# Redesigning a minibinder against a DUF305 domain-containing protein

Target, from Alphaproteobacteria: MRSRMTLLMAIGLSVSTAAIAQTDGFASAMDAAMTRMHGAMMTGYSNDPDRDFARMMIPHHQGAIDMAEIELRYGKDERLRRLAQGIIVEQRQEIAVMQGILSEGGALPRHTGPTATGHPHHGDRS

Starting 65-residue binder: DALTPEERELVREFERGQRRRFRAFMERVRRGEADEAAIREFFREFFRRWFEFFAFLFRRRRRRA

Backbone model:
């Protein structure tokens, strides 16, 4: 009985601790994700607004992905989980676009060629 | 260019507001006080507020420069 009571209490404690940790873990993880996002979004500004936008929006999107992943790890509400899955997919795509822009804009003024659409001119008529 | 002290305070105030809004809304969800439409609208606005806030900072810095 004492052994089994201790095991049941340990199992019960583990279940209660896991449930409490899941609740505290969710809130704590969300706070940490917001803190990371905030710090990463506080980059310096330059004279290039396109680079400034991308450098700020990448960590914003990563923060949204982190929060969505935390929901999928801890959350049970299917509506929130569906929203979280959409956030992850869409925001990863946008991060890739912005990372591409930063790699070109930082090293080259206009990518390796004309615009991707074949827009060759900055003519005065445009 | 690093953020000015004023810009850093604007960011801190914004973040405190977002944390407060997030926590309050998630409590409503836990209590069953929000339907799916309310959840989608809250998070749409929640992330849009970040985008709009930093767009404001970008416009503010362009005018200063």
């Amino acid at each position: 009985m004492r052994s089994r009571m201790t095991l049941l209490m340990a199992i019960g404690l583990s279940v209660s601790t896991a449930a409490i940790a899941q609740t505290d873990g969710f809130a704590s993880a969300m706070d940490a994700a917001m803190t990371r996002m905030h710090g990463a979004m506080m980059t310096g500004y330059s004279n290039d607004p396109d680079r400034d936008f991308a450098r700020m929006m990448i960590p914003h999107h990563q923060g949204a992905i982190d929060m969505a992943e935390i929901e999928l790890r801890y959350g049970k509400d299917e509506r929130l989980r569906r929203l979280a899955q959409g956030i992850i997919v869409e925001q990863r795509q946008e991060i890739a676009v912005m990372q591409g822009i930063l790699s070109e804009g930082g090293a080259l003024p206009r990518h390796t060629g004309p615009t991707a659409t074949g827009h060759p001119h900055h003519g005065d008529r445009s | 260019d690093a953020l000015t002290p004023e810009e850093r305070e604007l960011v801190r105030e914004f973040e405190r507001g977002q944390r407060r809004r997030f926590r309050a809304f998630m409590e409503r969800v836990r209590r069953g006080e929000a339907d799916e439409a309310a959840i989608r609208e809250f998070f749409r606005e929640f992330f849009r507020r970040w985008f709009e806030f930093f767009a404001f900072l970008f416009r503010r810095r362009r005018r200063r420069a």

The binder lays two helices across a mostly helical, methionine-rich site. Target Met30, Met34, Met37, Met41, Met56, Met57 and Met67 supply nonpolar surface alongside His38 and His60, with Tyr45 at one end and Arg79, Leu80 and Arg82 at the other.

All structures and outcomes here are computed rather than measured. Each step makes substitutions in the parent sequence, meaning the best binder so far, and is compared with it.

## 1. M26Y

M26Y is computed to be unfavorable. Binder Met26, in the first helix, rests against target Leu80. Tyrosine may be too bulky or rigid here, but it cannot be placed reliably, so the cause is uncertain.

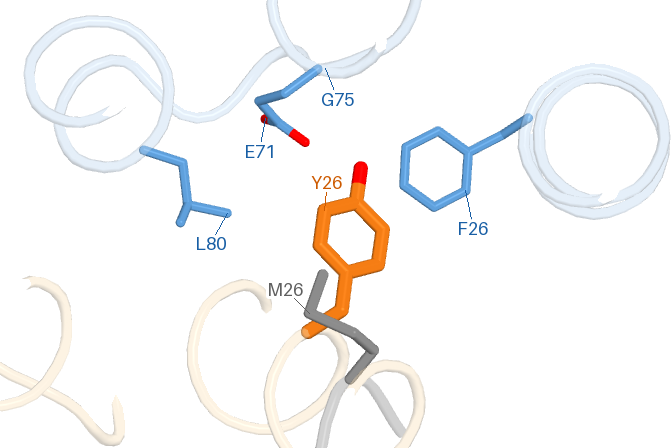
M26Y near target Phe26, Glu71 and Leu80, with the old side chain gray, the new one orange and target residues blue. These views use one predicted model apiece and draw its polar contacts as dashes; the text follows the consensus of the predictions, so the two can differ.

## 2. R23F

R23F is computed to be favorable and is kept. This first-helix arginine has no stable partner on the target, whereas phenylalanine meets target Ala27 and Asp31. The ring probably helps by burying additional surface.

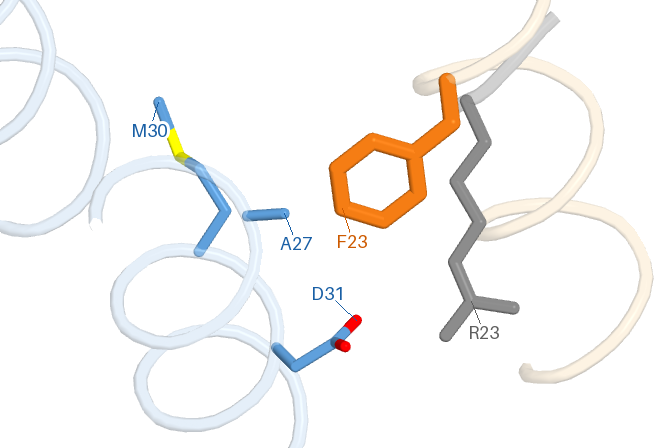
R23F beside target Ala27, Met30 and Asp31.

## 3. V11G, E15L, A55F

Together, V11G, E15L and A55F are computed to be strongly favorable, and all enter the parent sequence. Binder Gly11 trades valine's packing against target His38 for a backbone hydrogen bond. Binder Leu15 gives up glutamate's hydrogen bond to that histidine but still touches it and adds target Met34.

In the second helix, Phe55 covers target Phe53 and Met56, where alanine only grazes Met56. Better nonpolar coverage is a plausible explanation, though no single substitution can be credited.

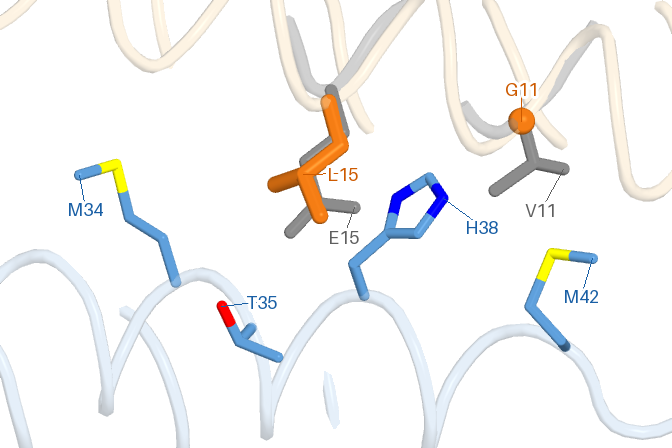
E15L and V11G with target Met34, Thr35, His38 and Met42.

## 4. W50Q

W50Q is computed to be strongly unfavorable. Binder Trp50 sits centrally among target Met34, Met37, His38 and Met41. Glutamine preserves its hydrogen bond to His38 and reaches target His60, but loses the packing against Met34 and His38. The bond alone apparently cannot replace the broad indole ring.

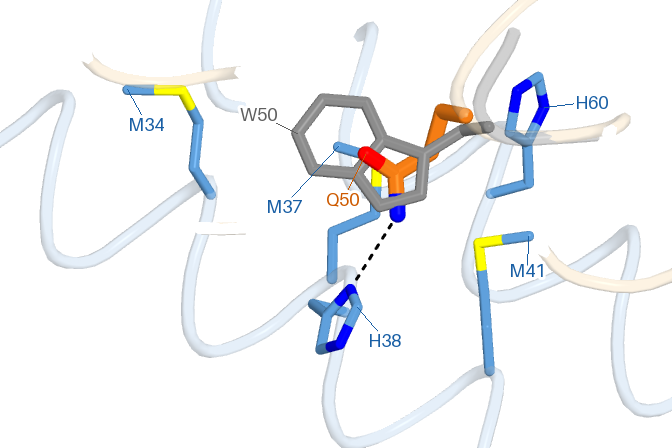
W50Q among target Met34, Met37, His38, Met41 and His60.

## 5. R8F, F23I

The pair R8F and F23I is computed to be unfavorable. Binder Phe8 settles against target Met42, which arginine only brushes. However, Ile23 loses the phenylalanine's contacts, by now target Ala27, Met30 and Met34, perhaps because it is shorter.

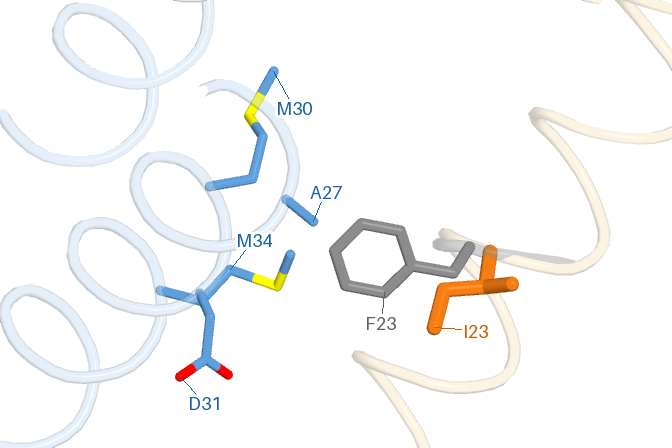
F23I with target Ala27, Met30, Asp31 and Met34.

## 6. L3P, F58L

With L3P and F58L, the computed effect is neutral, so the parent sequence stands. Proline in the binder's opening loop touches target Met42 just as leucine does. Binder Leu58 retains target Tyr45 but lets go of Met56, a contact that seems dispensable.

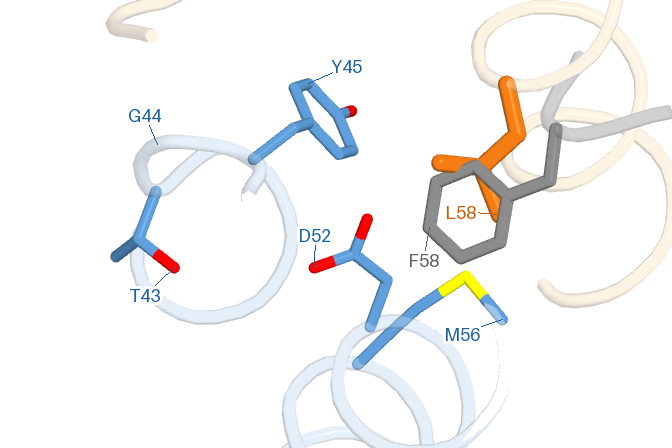
F58L near target Tyr45, Asp52 and Met56.

## 7. I39Y, F58K, R63T

Combining I39Y, F58K and R63T is computed to be strongly unfavorable. Binder Tyr39 stays on target Leu80 and hydrogen-bonds to Asp77, but loses isoleucine's contact with Arg79. Binder Lys58 keeps target Tyr45 without Met56, and position 63 has no lasting contact either way. Crowding at 39 or charge at 58 could be responsible.

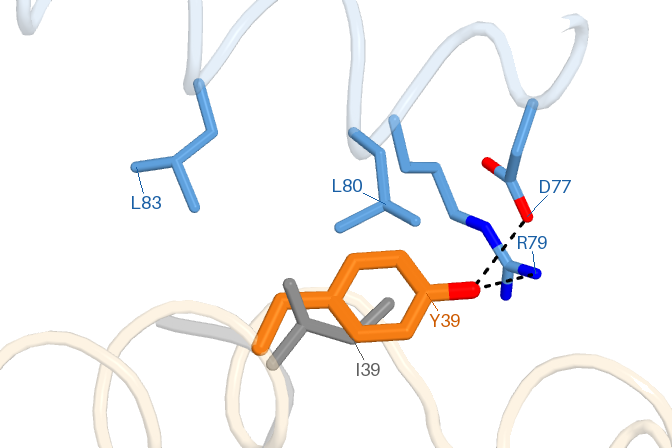
I39Y among target Asp77, Arg79, Leu80 and Leu83.

## 8. F47Q, F53S

F47Q with F53S is computed to be unfavorable. Binder Gln47 retains the backbone hydrogen bond to target His60 but sheds the ring's packing against Met37, Ala64 and Met67. Binder Phe53 only skims target His38, and serine makes no steady contact, so position 47 is the likelier cause.

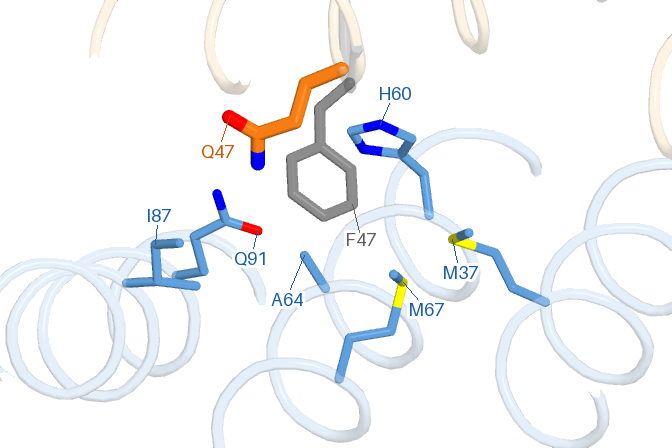
F47Q facing target Met37, His60, Ala64 and Met67.

## 9. L15M, F23L

L15M and F23L are jointly computed to be unfavorable. Binder Met15 matches leucine's contacts with target Met34 and His38, while Leu23 disengages from target Ala27, Met30 and Met34. As in step 5, an aliphatic side chain seems unable to stand in for the ring.

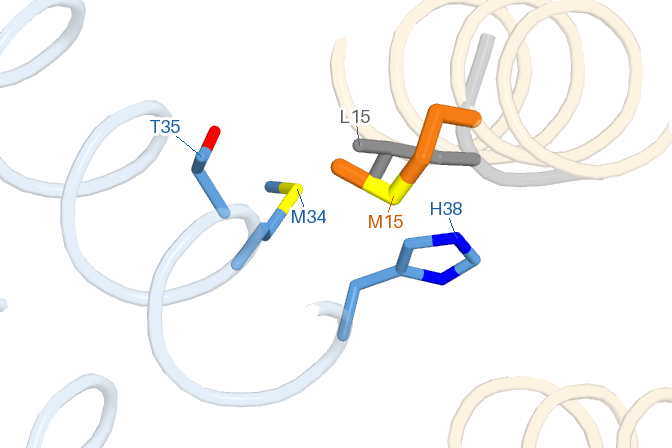
L15M beside target Met34, Thr35 and His38.

## 10. W50T, F58M, R61Q

For W50T, F58M and R61Q, the computed result is unfavorable. Binder Thr50 touches target Met37, Met41 and His60 but loses Met34 and His38, including the hydrogen bond. Binder Met58 adds target Asp52, and Gln61 stays on Tyr45. Given step 4, removing tryptophan is the probable cost.

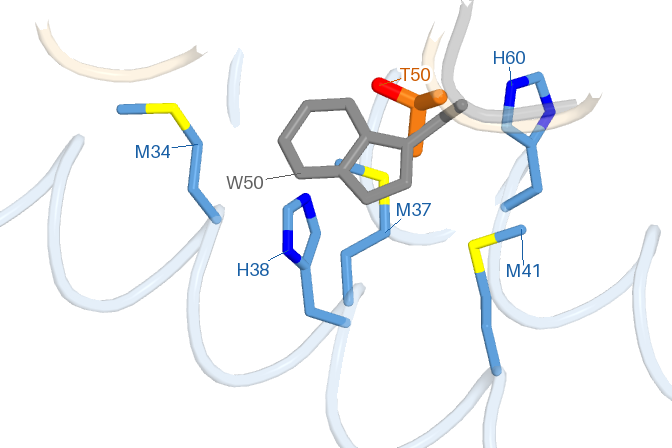
W50T among target Met34, Met37, His38, Met41 and His60.

## 11. R8M, G11S

R8M plus G11S is computed to be favorable, and both carry forward. Binder Ser11 keeps glycine's backbone hydrogen bond to target His38 and adds another through its hydroxyl. Binder Met8 loses arginine's faint contact with target Met42. The extra bond may explain the gain, although serine is not tested alone.

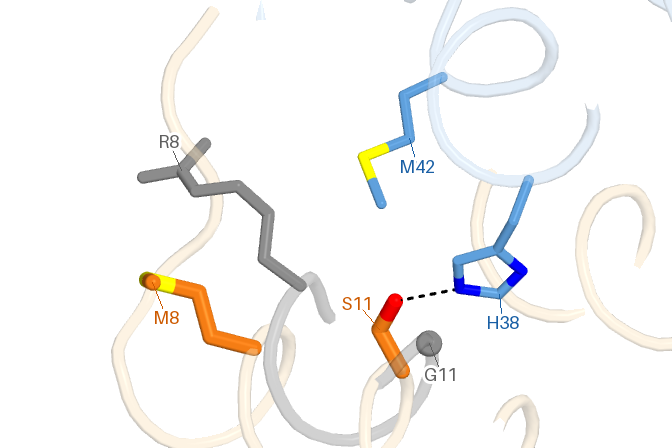
G11S and R8M with target His38 and Met42.

## 12. F58L

On its own, F58L is computed to be neutral and is not retained. Leucine remains against target Tyr45 but gives up a backbone hydrogen bond to it, along with contacts to Gly44 and Met56. Binder Phe54 picks up Gly44 and a backbone bond to Tyr45, possibly compensating.

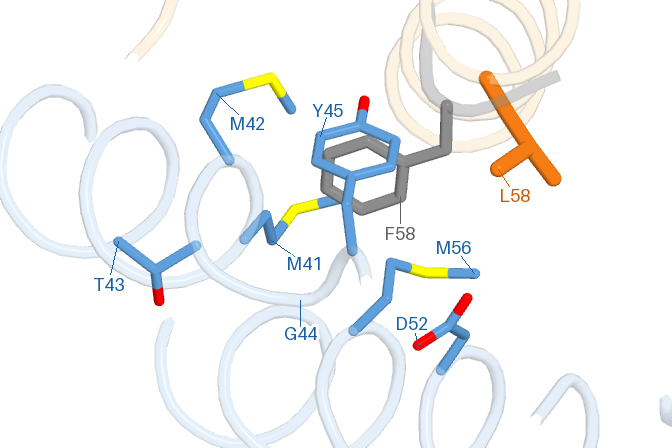
F58L alongside target Gly44, Tyr45 and Met56.

## 13. R61I

R61I makes no clear computed difference, leaving the parent sequence unchanged. Near the end of the second helix, isoleucine preserves packing against target Tyr45 without arginine's backbone hydrogen bond. That peripheral bond appears to contribute little.

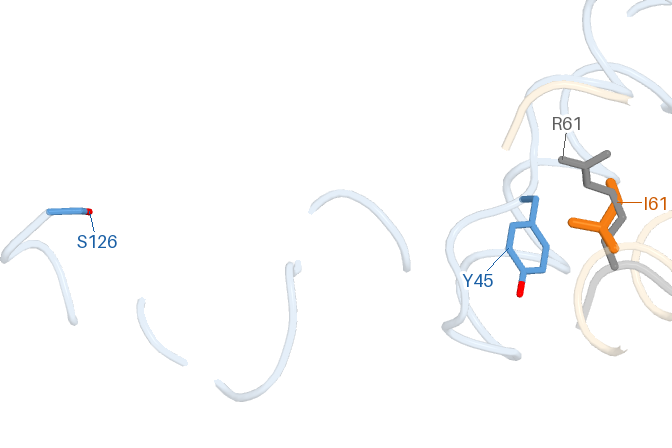
R61I with target Tyr45 and Ser126.

## 14. R19T

R19T is computed to be neutral and is set aside. Threonine keeps the first helix's contact with target Met34 but loses the salt bridge to Asp31. Surface salt bridges compete with water, which may explain the tolerance.

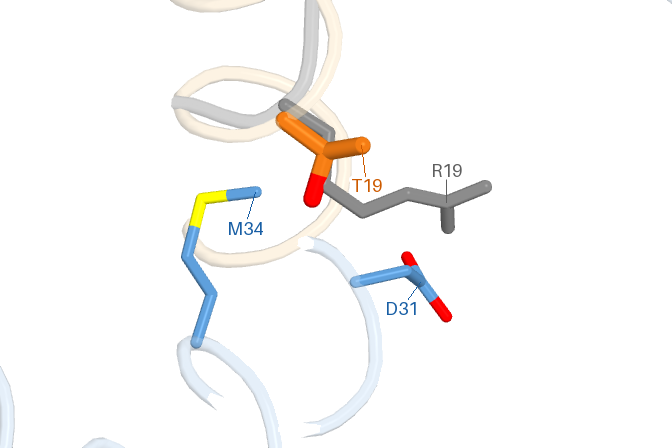
R19T beside target Asp31 and Met34.

## 15. L3P, R19K, F51A, F58L

The combination of L3P, R19K, F51A and F58L is computed to be favorable and becomes the parent sequence. Binder Lys19 keeps target Met34 and the Asp31 salt bridge while adding a hydrogen bond to Thr35. Binder Ala51 releases target Phe53 and Met56 but retains Met57, which binder Phe55 now also reaches.

Binder Pro3 stays on target Met42, and Leu58 lies against target Tyr45 and Asp52. That pair is neutral in step 6, hinting that the gain comes from position 19, repacking around 51, or both.

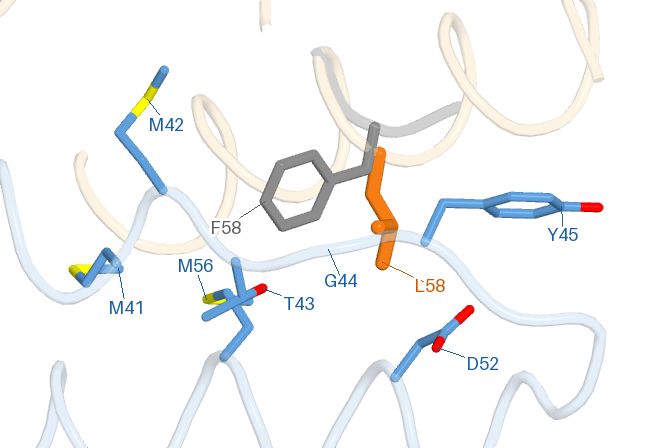
F58L near target Tyr45, Asp52 and Met56.

## 16. F14I, F55K

The computed outcome of F14I with F55K is neutral, and neither is kept. Binder Ile14 makes fuller contact with target His38, while Lys55 holds target Phe53 but loses Met56 and Met57. The effects may cancel, or both may be small.

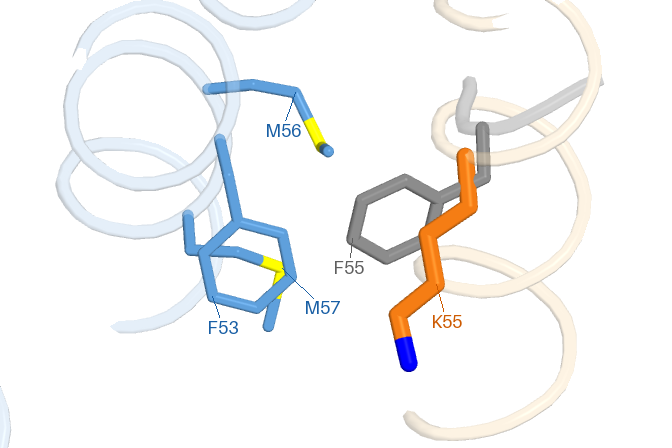
F55K against target Phe53, Met56 and Met57.

## 17. M8I, F22L, F47E

M8I, F22L and F47E together are computed to be strongly unfavorable. Binder position 8 remains marginal at target Met42. Binder Leu22 keeps target Met34 but loses Phe26, Met30 and Met67. Binder Glu47 hydrogen-bonds to target His60 yet abandons Met37, Ala64 and Met67. Removing two rings and placing a charge beside methionines probably disrupts the nonpolar center.

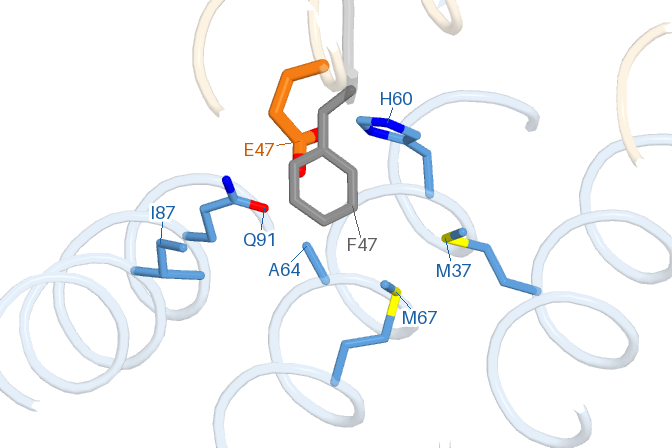
F47E facing target Met37, His60, Ala64 and Met67.

## What this target wants from a binder

The best design comes from step 15. It is computed to be far more favorable than the start, with a confidently predicted interface.

Final sequence: DAPTPEEMELSREFLRGQKRRFFAFMERVRRGEADEAAIREFFREFFRRWAEFFFFLLRRRRRRA

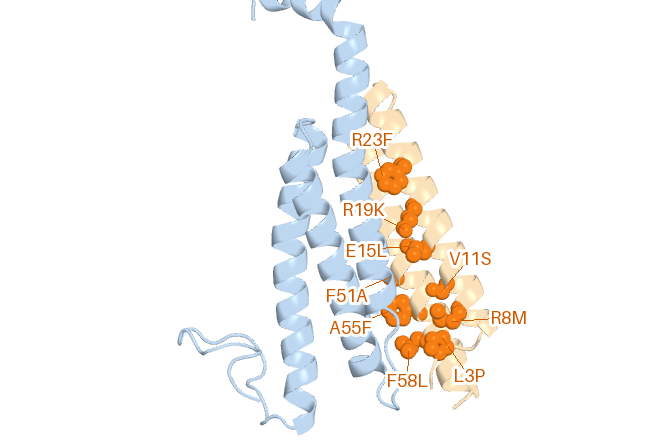
The final complex, with the target pale blue, the binder pale orange and side chains that differ from the start as orange spheres.

The predictions favor large aromatic side chains over the target's methionines. Single substitutions support binder Trp50, between target Met34, Met37, His38 and Met41, and binder Phe23, beside target Ala27 and Met30. Binder Phe22 and Phe47 also look important, although that evidence comes from combined substitutions.

Along the first helix, the favored combinations place a small hydrogen-bonding serine at 11 and a nonpolar leucine at 15 against target His38, with lysine at 19 reaching target Asp31 and Thr35. Binder positions 3, 58 and 61 tolerate some nonpolar replacements, and 51 need not be aromatic.

The predictions argue against smaller polar residues at binder position 50 and tyrosine at 26. Less directly, they disfavor aliphatic residues at 22 or 23, polar or charged ones at 47, and tyrosine at 39 combined with lysine at 58. In the center of this site, keeping a hydrogen bond does not appear to make up for losing a ring.